# Side-chain replacements in a minibinder against FlgN

The binder covered a helical surface of the Clostridium protein FlgN, where a hydrophobic patch of leucine, isoleucine and phenylalanine lay beside arginines, aspartates and a serine. Two helices of the 80-residue minibinder faced this surface.

Target sequence: MEIDVEVIINKLEYKVNELTFRNKDLEKLGAIKDSLDEEYRCELIKEFLSLSLNNKNISITGDIARGNREIAQLRLNRDLAKIRYYSMKSSIENIKIEIEVLRGMLTWLSAEF

Starting binder: NKKKLTPKEREFERKRRHFDYYAGKYADQLIPLKAELEELEAKGPGVSRERKAELRAMILSLEEKLEILIDAWAKVTAAR

Modelled complex:
């Protein structure tokens, strides 16, 4: 390891700034995820209830509602938003781990060793 | 003449009856609640605000349960 305290401090500062930006992005992704989840749920249930008025076979009604092309697209949009949100959340946790490693390096180097 | 179901077929029919019962129950509860909310909303934004909020909360809860049930049933049928 190249032992330069200033390099480690600069990397730490960069990572802390990155964490701040990613937390803001996570809030936006969370709002999008919740909005698309609500939109999918509302449209699925609307279709299910509409079909239930004309068809007493509840088992088939659920499959038909889910198979509606527009509702399937909403489900895909909801699923993609979830993936983006949880991927960002995982990235943030990785950044936190990197910050802990860098802080540990600074602590070790600032000791009398 | 009686057809005896395998354990796998019996489990599938148990899941189907479970789905039919609860999906039907939630749908039957949702229809009158959504109708009442529509009626109150047609009277204007200031009319029955507390009742409308209560209806929206009940509808949201039931819709979430029904969505979960529909999606769970789809996984059962796909695995068949």
């Amino acid at each position: 390891m190249e032992i330069d305290v200033e390099v480690i401090i600069n990397k730490l500062e960069y990572k802390v700034n990155e964490l701040t930006f990613r937390n803001k992005d996570l809030e936006k992704l969370g709002a999008i995820k919740d909005s698309l989840d609500e939109e999918y749920r509302c449209e699925l249930i609307k279709e299910f209830l509409s079909l239930s008025l004309n068809n007493k076979n509840i088992s088939i009604t659920g499959d038909i509602a889910r198979g509606n092309r527009e509702i399937a697209q909403l489900r895909l949009n909801r699923d993609l938003a979830k993936i983006r949100y949880y991927s960002m959340k995982s990235s943030i946790e990785n950044i936190k781990i990197e910050i802990e490693v860098l802080r540990g390096m600074l602590t070790w180097l600032s000791a009398e060793f | 003449n009686k057809k005896k179901l395998t354990p796998k077929e019996r489990e599938f029919e148990r899941k189907r009856r479970h789905f039919d019962y609860y999906a039907g129950k939630y749908a039957d509860q949702l229809i009158p609640l959504k109708a009442e909310l529509e009626e109150l909303e047609a009277k204007g934004p200031g009319v029955s605000r507390e009742r409308k909020a209560e209806l929206r909360a009940m509808i949201l809860s039931l819709e979430e349960k029904l969505e979960i049930l529909i999606d769970a049933w789809a996984k059962v049928t796909a695995a068949r």

All structures and binding effects described here were computed rather than measured. Each mutant was built from, and compared with, the running best, initially the starting binder.

## D20N + E63M + I70M

Binder Asp20 hydrogen-bonded to target Ser59, Glu63 lay against target Arg41 and Ile45, and Ile70 nestled among target Leu44, Phe48, Gly62 and Arg66. The mutant was predicted to bind far worse. No reliable pose emerged, leaving the cause unclear.

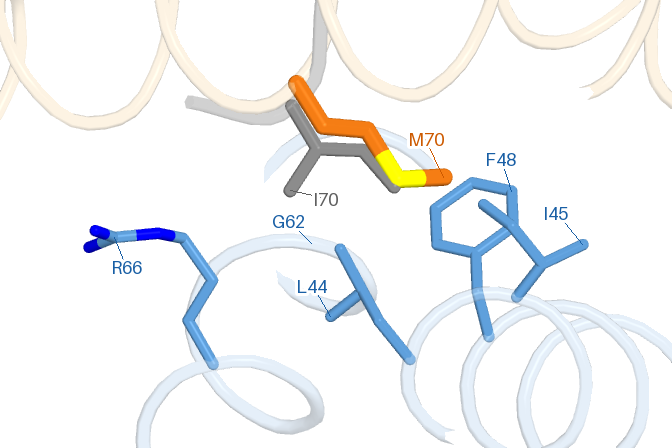
I70M beside target Leu44, Phe48 and Arg66, with the old side chain gray, the new one orange and target residues blue. Here and below, any dashes link polar atoms that lie close in one sampled model; only those that persist from model to model count as bonds in the text.

## E64K + I70M + D71F

Alongside Ile70, this mutant replaced binder Glu64, which touched target Arg41, and Asp71, which hydrogen-bonded to target Tyr40 and paired with target Arg66. Predicted binding diminished sharply, with no trustworthy pose. Lysine may have repelled Arg41, and phenylalanine could not keep the salt bridge.

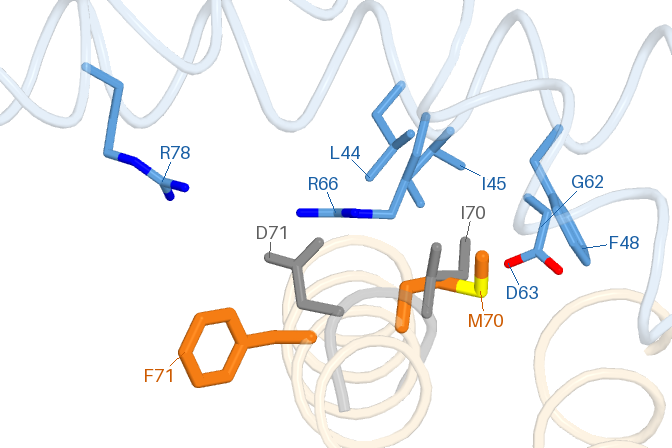
I70M and D71F with target Phe48, Arg66 and Arg78.

## E64R + I70F + T77A

Binder Glu64 adjoined target Arg41, Ile70 occupied the hydrophobic patch, and Thr77 grazed target Asp63. These replacements were expected to reduce affinity greatly. The binder's placement became uncertain, though charge repulsion and crowding were plausible causes.

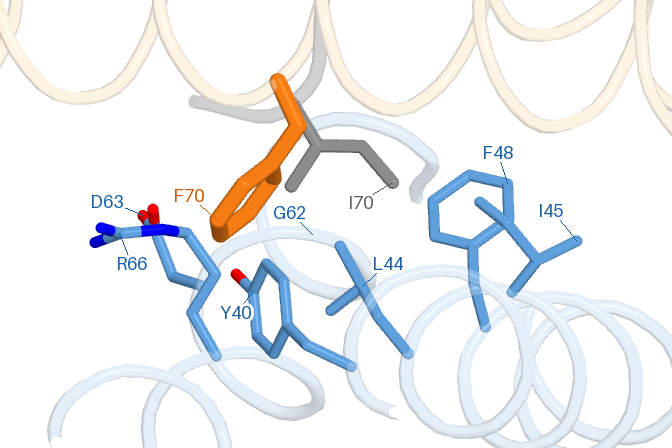
I70F among target Leu44, Phe48 and Gly62.

## E64K + D71E + T77R

Binder Glu64 met target Arg41, Asp71 held target Tyr40 and Arg66, and Thr77 just reached target Asp63. The combination was predicted to bind much worse and gave no dependable pose. Since D71E preserved its charge, the added positive charges were the likelier suspects.

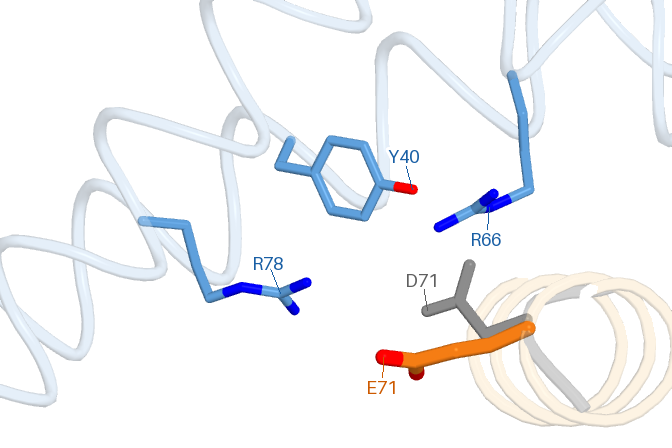
D71E near target Tyr40, Arg66 and Arg78.

## R16Y + E63R + T77S

Binder Arg16 and Thr77 brushed target Ser59 and Asp63, respectively, while Glu63 rested on target Arg41 and Ile45. A large loss of affinity was predicted. The pose was unresolved, but an arginine beside Arg41 could have been repulsive.

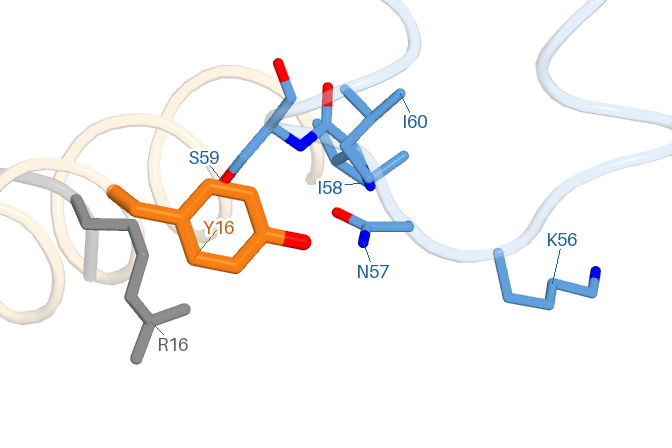
R16Y alongside target Asn57, Ile58 and Ser59.

## F19L + A23L + E67G

Binder Phe19 covered target Ile58 and Ser59, Ala23 skimmed target Phe48 and Ile58, and Glu67 formed salt bridges with target Arg41 and Arg78. The replacements were predicted to diminish binding severely, leaving no credible pose. Glycine removed the bridging carboxylate and may also have loosened the helix.

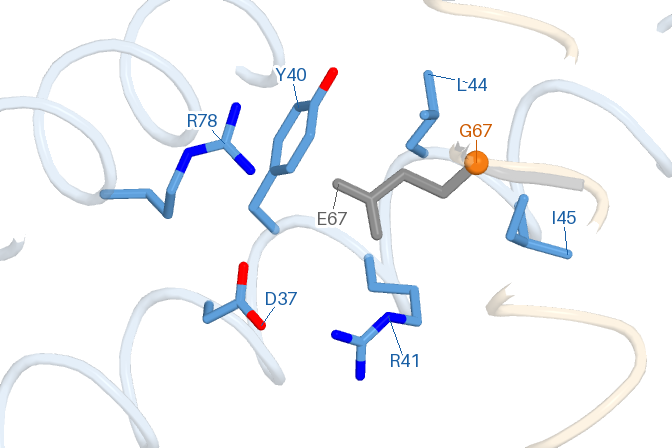
E67G with target Asp37, Arg41 and Arg78.

## K52I + D71E + T77R

Binder Lys52 had no lasting target contact, Asp71 engaged target Tyr40 and Arg66, and Thr77 grazed target Asp63. This mutant was predicted to bind better and became the running best.

Glu71 kept the aspartate's interactions, and Arg77 formed a salt bridge with Asp63, a plausible source of the gain. Binder Asp20 and Ala23 took over from Phe19 against target Ile58. The earlier E64K + D71E + T77R mutant shared two of these replacements, which suggested that Lys64 had been harmful, although K52I might also have helped here.

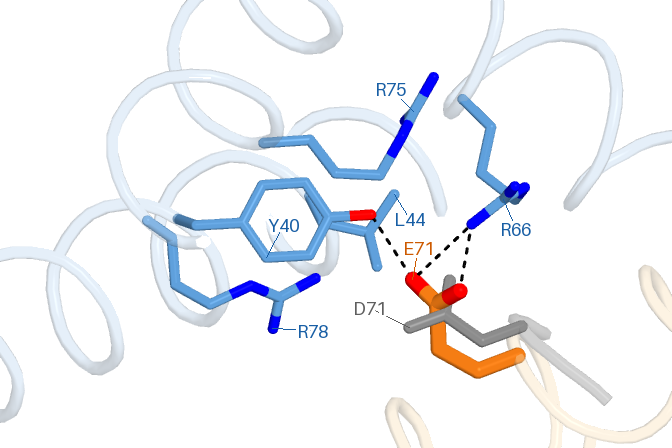
D71E facing target Tyr40, Arg66 and Arg78.

## G24V + L66W + W73Y

Binder Gly24 lightly touched target Ile58, Leu66 sat on target Ile45 and Phe48, and Trp73 hydrogen-bonded to the backbone of target Ser59. Affinity was expected to fall steeply. With no reliable pose, overcrowding and loss of the indole's hydrogen bond remained only possibilities.

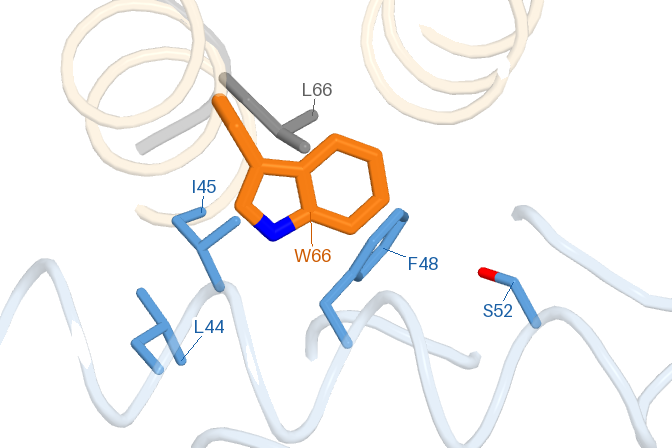
L66W beside target Ile45, Phe48 and Ser52.

## F19W + E63L + I70A

Binder Phe19 contacted target Ser59, Glu63 met target Arg41 and Ile45, and Ile70 lay in the hydrophobic patch. The mutant was predicted to bind far worse and could not be placed with certainty. Alanine probably left a gap over target Leu44 and Phe48.

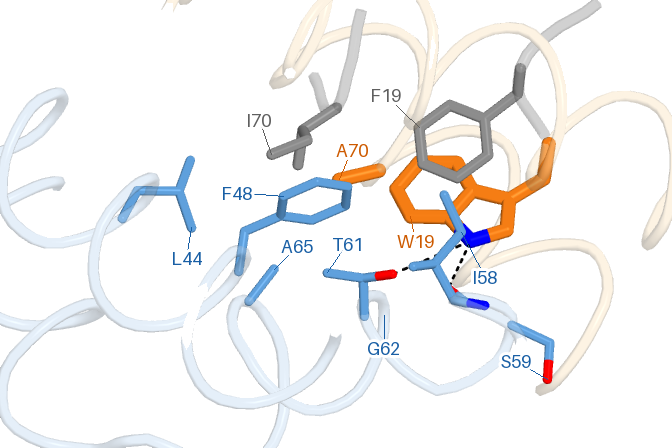
F19W and I70A with target Leu44, Phe48 and Ser59.

## K34F + S61D + E64I

Binder Lys34 leaned on target Leu49, Glu64 touched target Arg41, and Ser61 made no persistent contact. Together, the replacements were expected to enhance affinity, and they were carried forward.

Phe34 and Ile64 kept the same partners, while Asp61 stayed off the target. Phenylalanine likely suited the nonpolar leucine better than lysine did, and isoleucine could lie along the arginine's hydrocarbon stem. No replacement was tested alone.

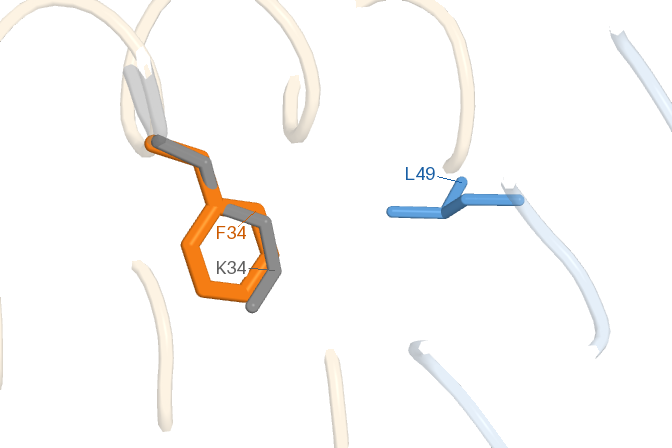
K34F next to target Leu49.

## L60Q + E67L + W73S

Binder Leu60 brushed target Arg41, Glu67 bridged target Arg41 and Arg78 near the like-charged Asp37, and Trp73 bonded to the backbone of target Ser59. The set was predicted to diminish binding greatly.

Leu67 still touched target Tyr40 and Arg41 but formed no salt bridges, and Ser73 lost steady contact. Those losses apparently outweighed both a new bridge from binder Glu63 to Arg41 and any relief from Asp37.

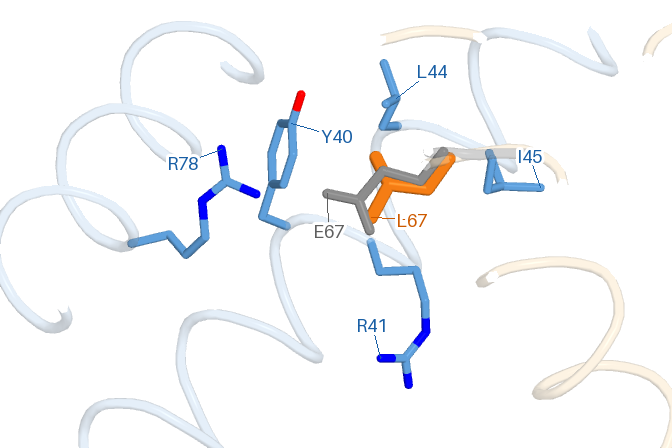
E67L among target Tyr40, Arg41 and Arg78.

## A27F + I70A + W73Q

Binder Ala27 skimmed target Phe48 and Leu49, Ile70 covered the hydrophobic patch, and Trp73 held target Ser59. Much weaker binding was predicted, without a dependable pose. Trimming Ile70 and removing the indole may have cost both packing and hydrogen bonding.

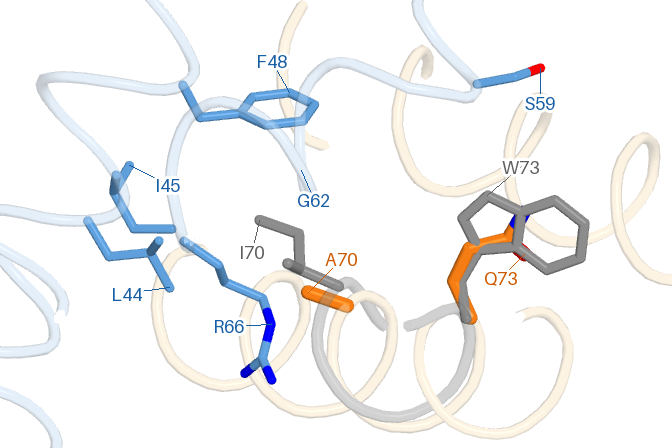
I70A and W73Q near target Phe48, Ser59 and Gly62.

## I31R + I68S + I70F

Binder Ile31 grazed target Leu49 and Leu53, Ile68 had no stable target partner, and Ile70 touched target Leu44, Phe48, Gly62 and Arg66. The mutant was predicted to bind worse.

Arg31 gained hydrogen bonds to target Ser52 and the Leu49 backbone, but Phe70 lost Arg66, and packing shifted along the binder's first helix. The ring may have fitted poorly, or Ser68 may have weakened its helix.

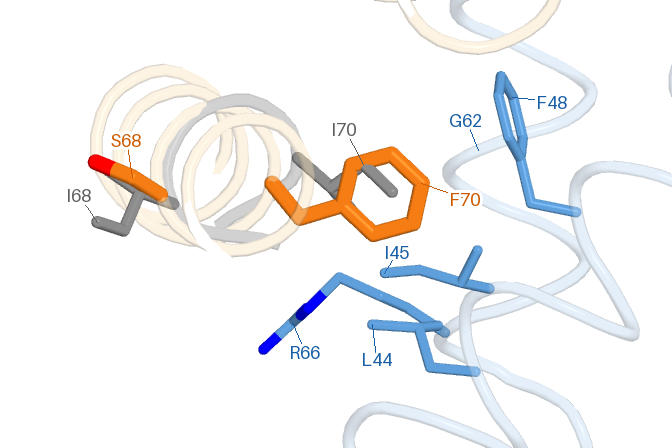
I70F and I68S with target Leu44, Phe48 and Arg66.

## D20A + A23S + R77Q

Binder Asp20 hydrogen-bonded to target Ser59, Ala23 rested on target Ile58, and Arg77 paired with target Asp63. The replacements were expected to reduce affinity sharply. No pose was convincing, perhaps because the hydrogen bond and salt bridge were removed together.

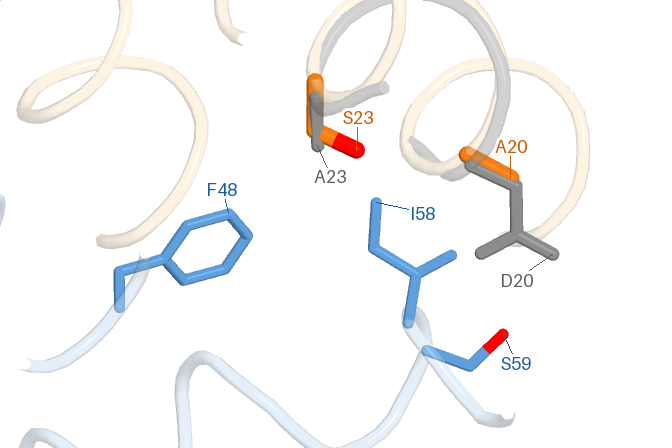
D20A and A23S beside target Phe48, Ile58 and Ser59.

## L60I + E63K + I70V

Binder Leu60 just reached target Arg41, Glu63 lay on target Arg41 and Ile45, and Ile70 occupied the hydrophobic patch. Predicted binding was far worse and the placement uncertain. Lysine could have repelled Arg41, while valine offered less surface for packing.

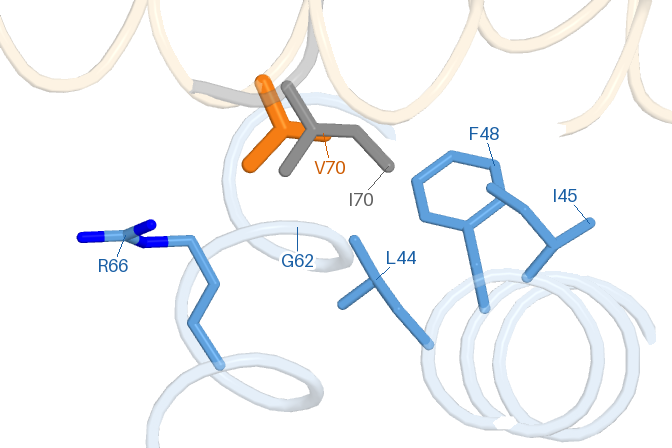
I70V with target Leu44, Phe48 and Gly62.

## A23M + G24L + L60M

Binder Ala23 sat against target Ile58, which Gly24 only brushed, and Leu60 grazed target Arg41. This combination was predicted to diminish binding.

Met23 reached target Phe48 and Ile58, and Leu24 met Ile58. However, binder Phe19 lost target Phe48 and Ser59, and binder Arg16 also lost Ser59. The added bulk seemed to displace existing contacts.

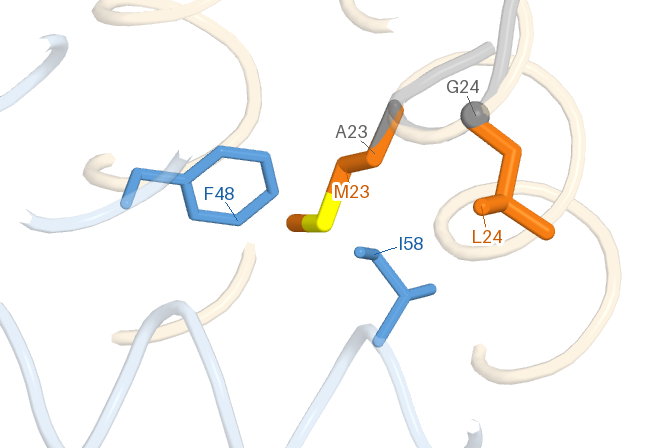
A23M and G24L facing target Phe48 and Ile58.

## D20N + F34H + R77W

Binder Asp20 engaged target Ile58 and Ser59, Phe34 covered target Leu49, and Arg77 paired with target Asp63. The mutant was predicted to bind far worse.

It adopted a different pose, with Asn20 at target Gln73 and Leu76, His34 on target Tyr86, and Trp77 lacking a steady partner. Disturbing widely spaced contacts at once probably undermined the original arrangement.

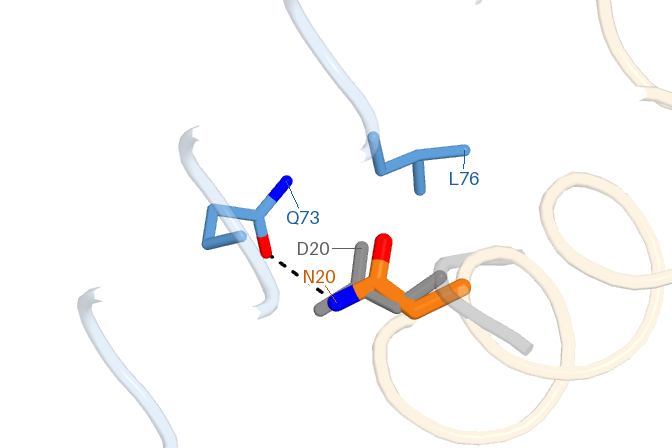
D20N with target Gln73 and Leu76.

## The resulting design

The best design carried K34F + K52I + S61D + E64I + D71E + T77R. It was predicted to bind far better than the start, with a confidently modelled interface.

Final binder: NKKKLTPKEREFERKRRHFDYYAGKYADQLIPLFAELEELEAKGPGVSRERIAELRAMILDLEIKLEILIEAWAKVRAAR

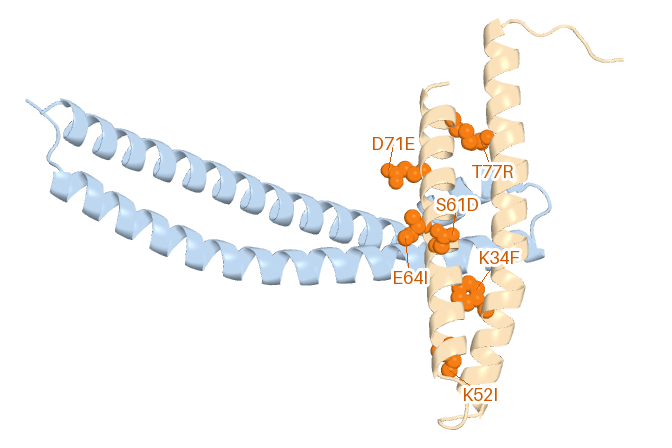
The whole final complex, with the target pale blue, the binder pale orange and side chains that differ from the start as orange spheres.

## What the predictions favored against FlgN

Because replacements came in groups, preferences at single positions remained inferences. Over the target's hydrophobic patch, the predictions favored binder Leu30, Phe34, Leu66 and Ile70. Every mutant that replaced Ile70, whether with methionine, phenylalanine, valine or alanine, was predicted to bind worse.

Around that patch, they favored complementary polar groups: binder Glu67 for target Arg41 and Arg78, Arg77 for target Asp63, and Asp20 and Trp73 for hydrogen bonds to target Ser59. Binder position 71 stayed acidic, although its contacts were not evident in the final model. Beside target Arg41, binder Glu63 and the nonpolar Ile64 both suited the surface.

The predictions argued against positive charge at binder positions 63 and 64, bulky side chains at 23 and 24, and giving up established salt bridges or hydrogen bonds.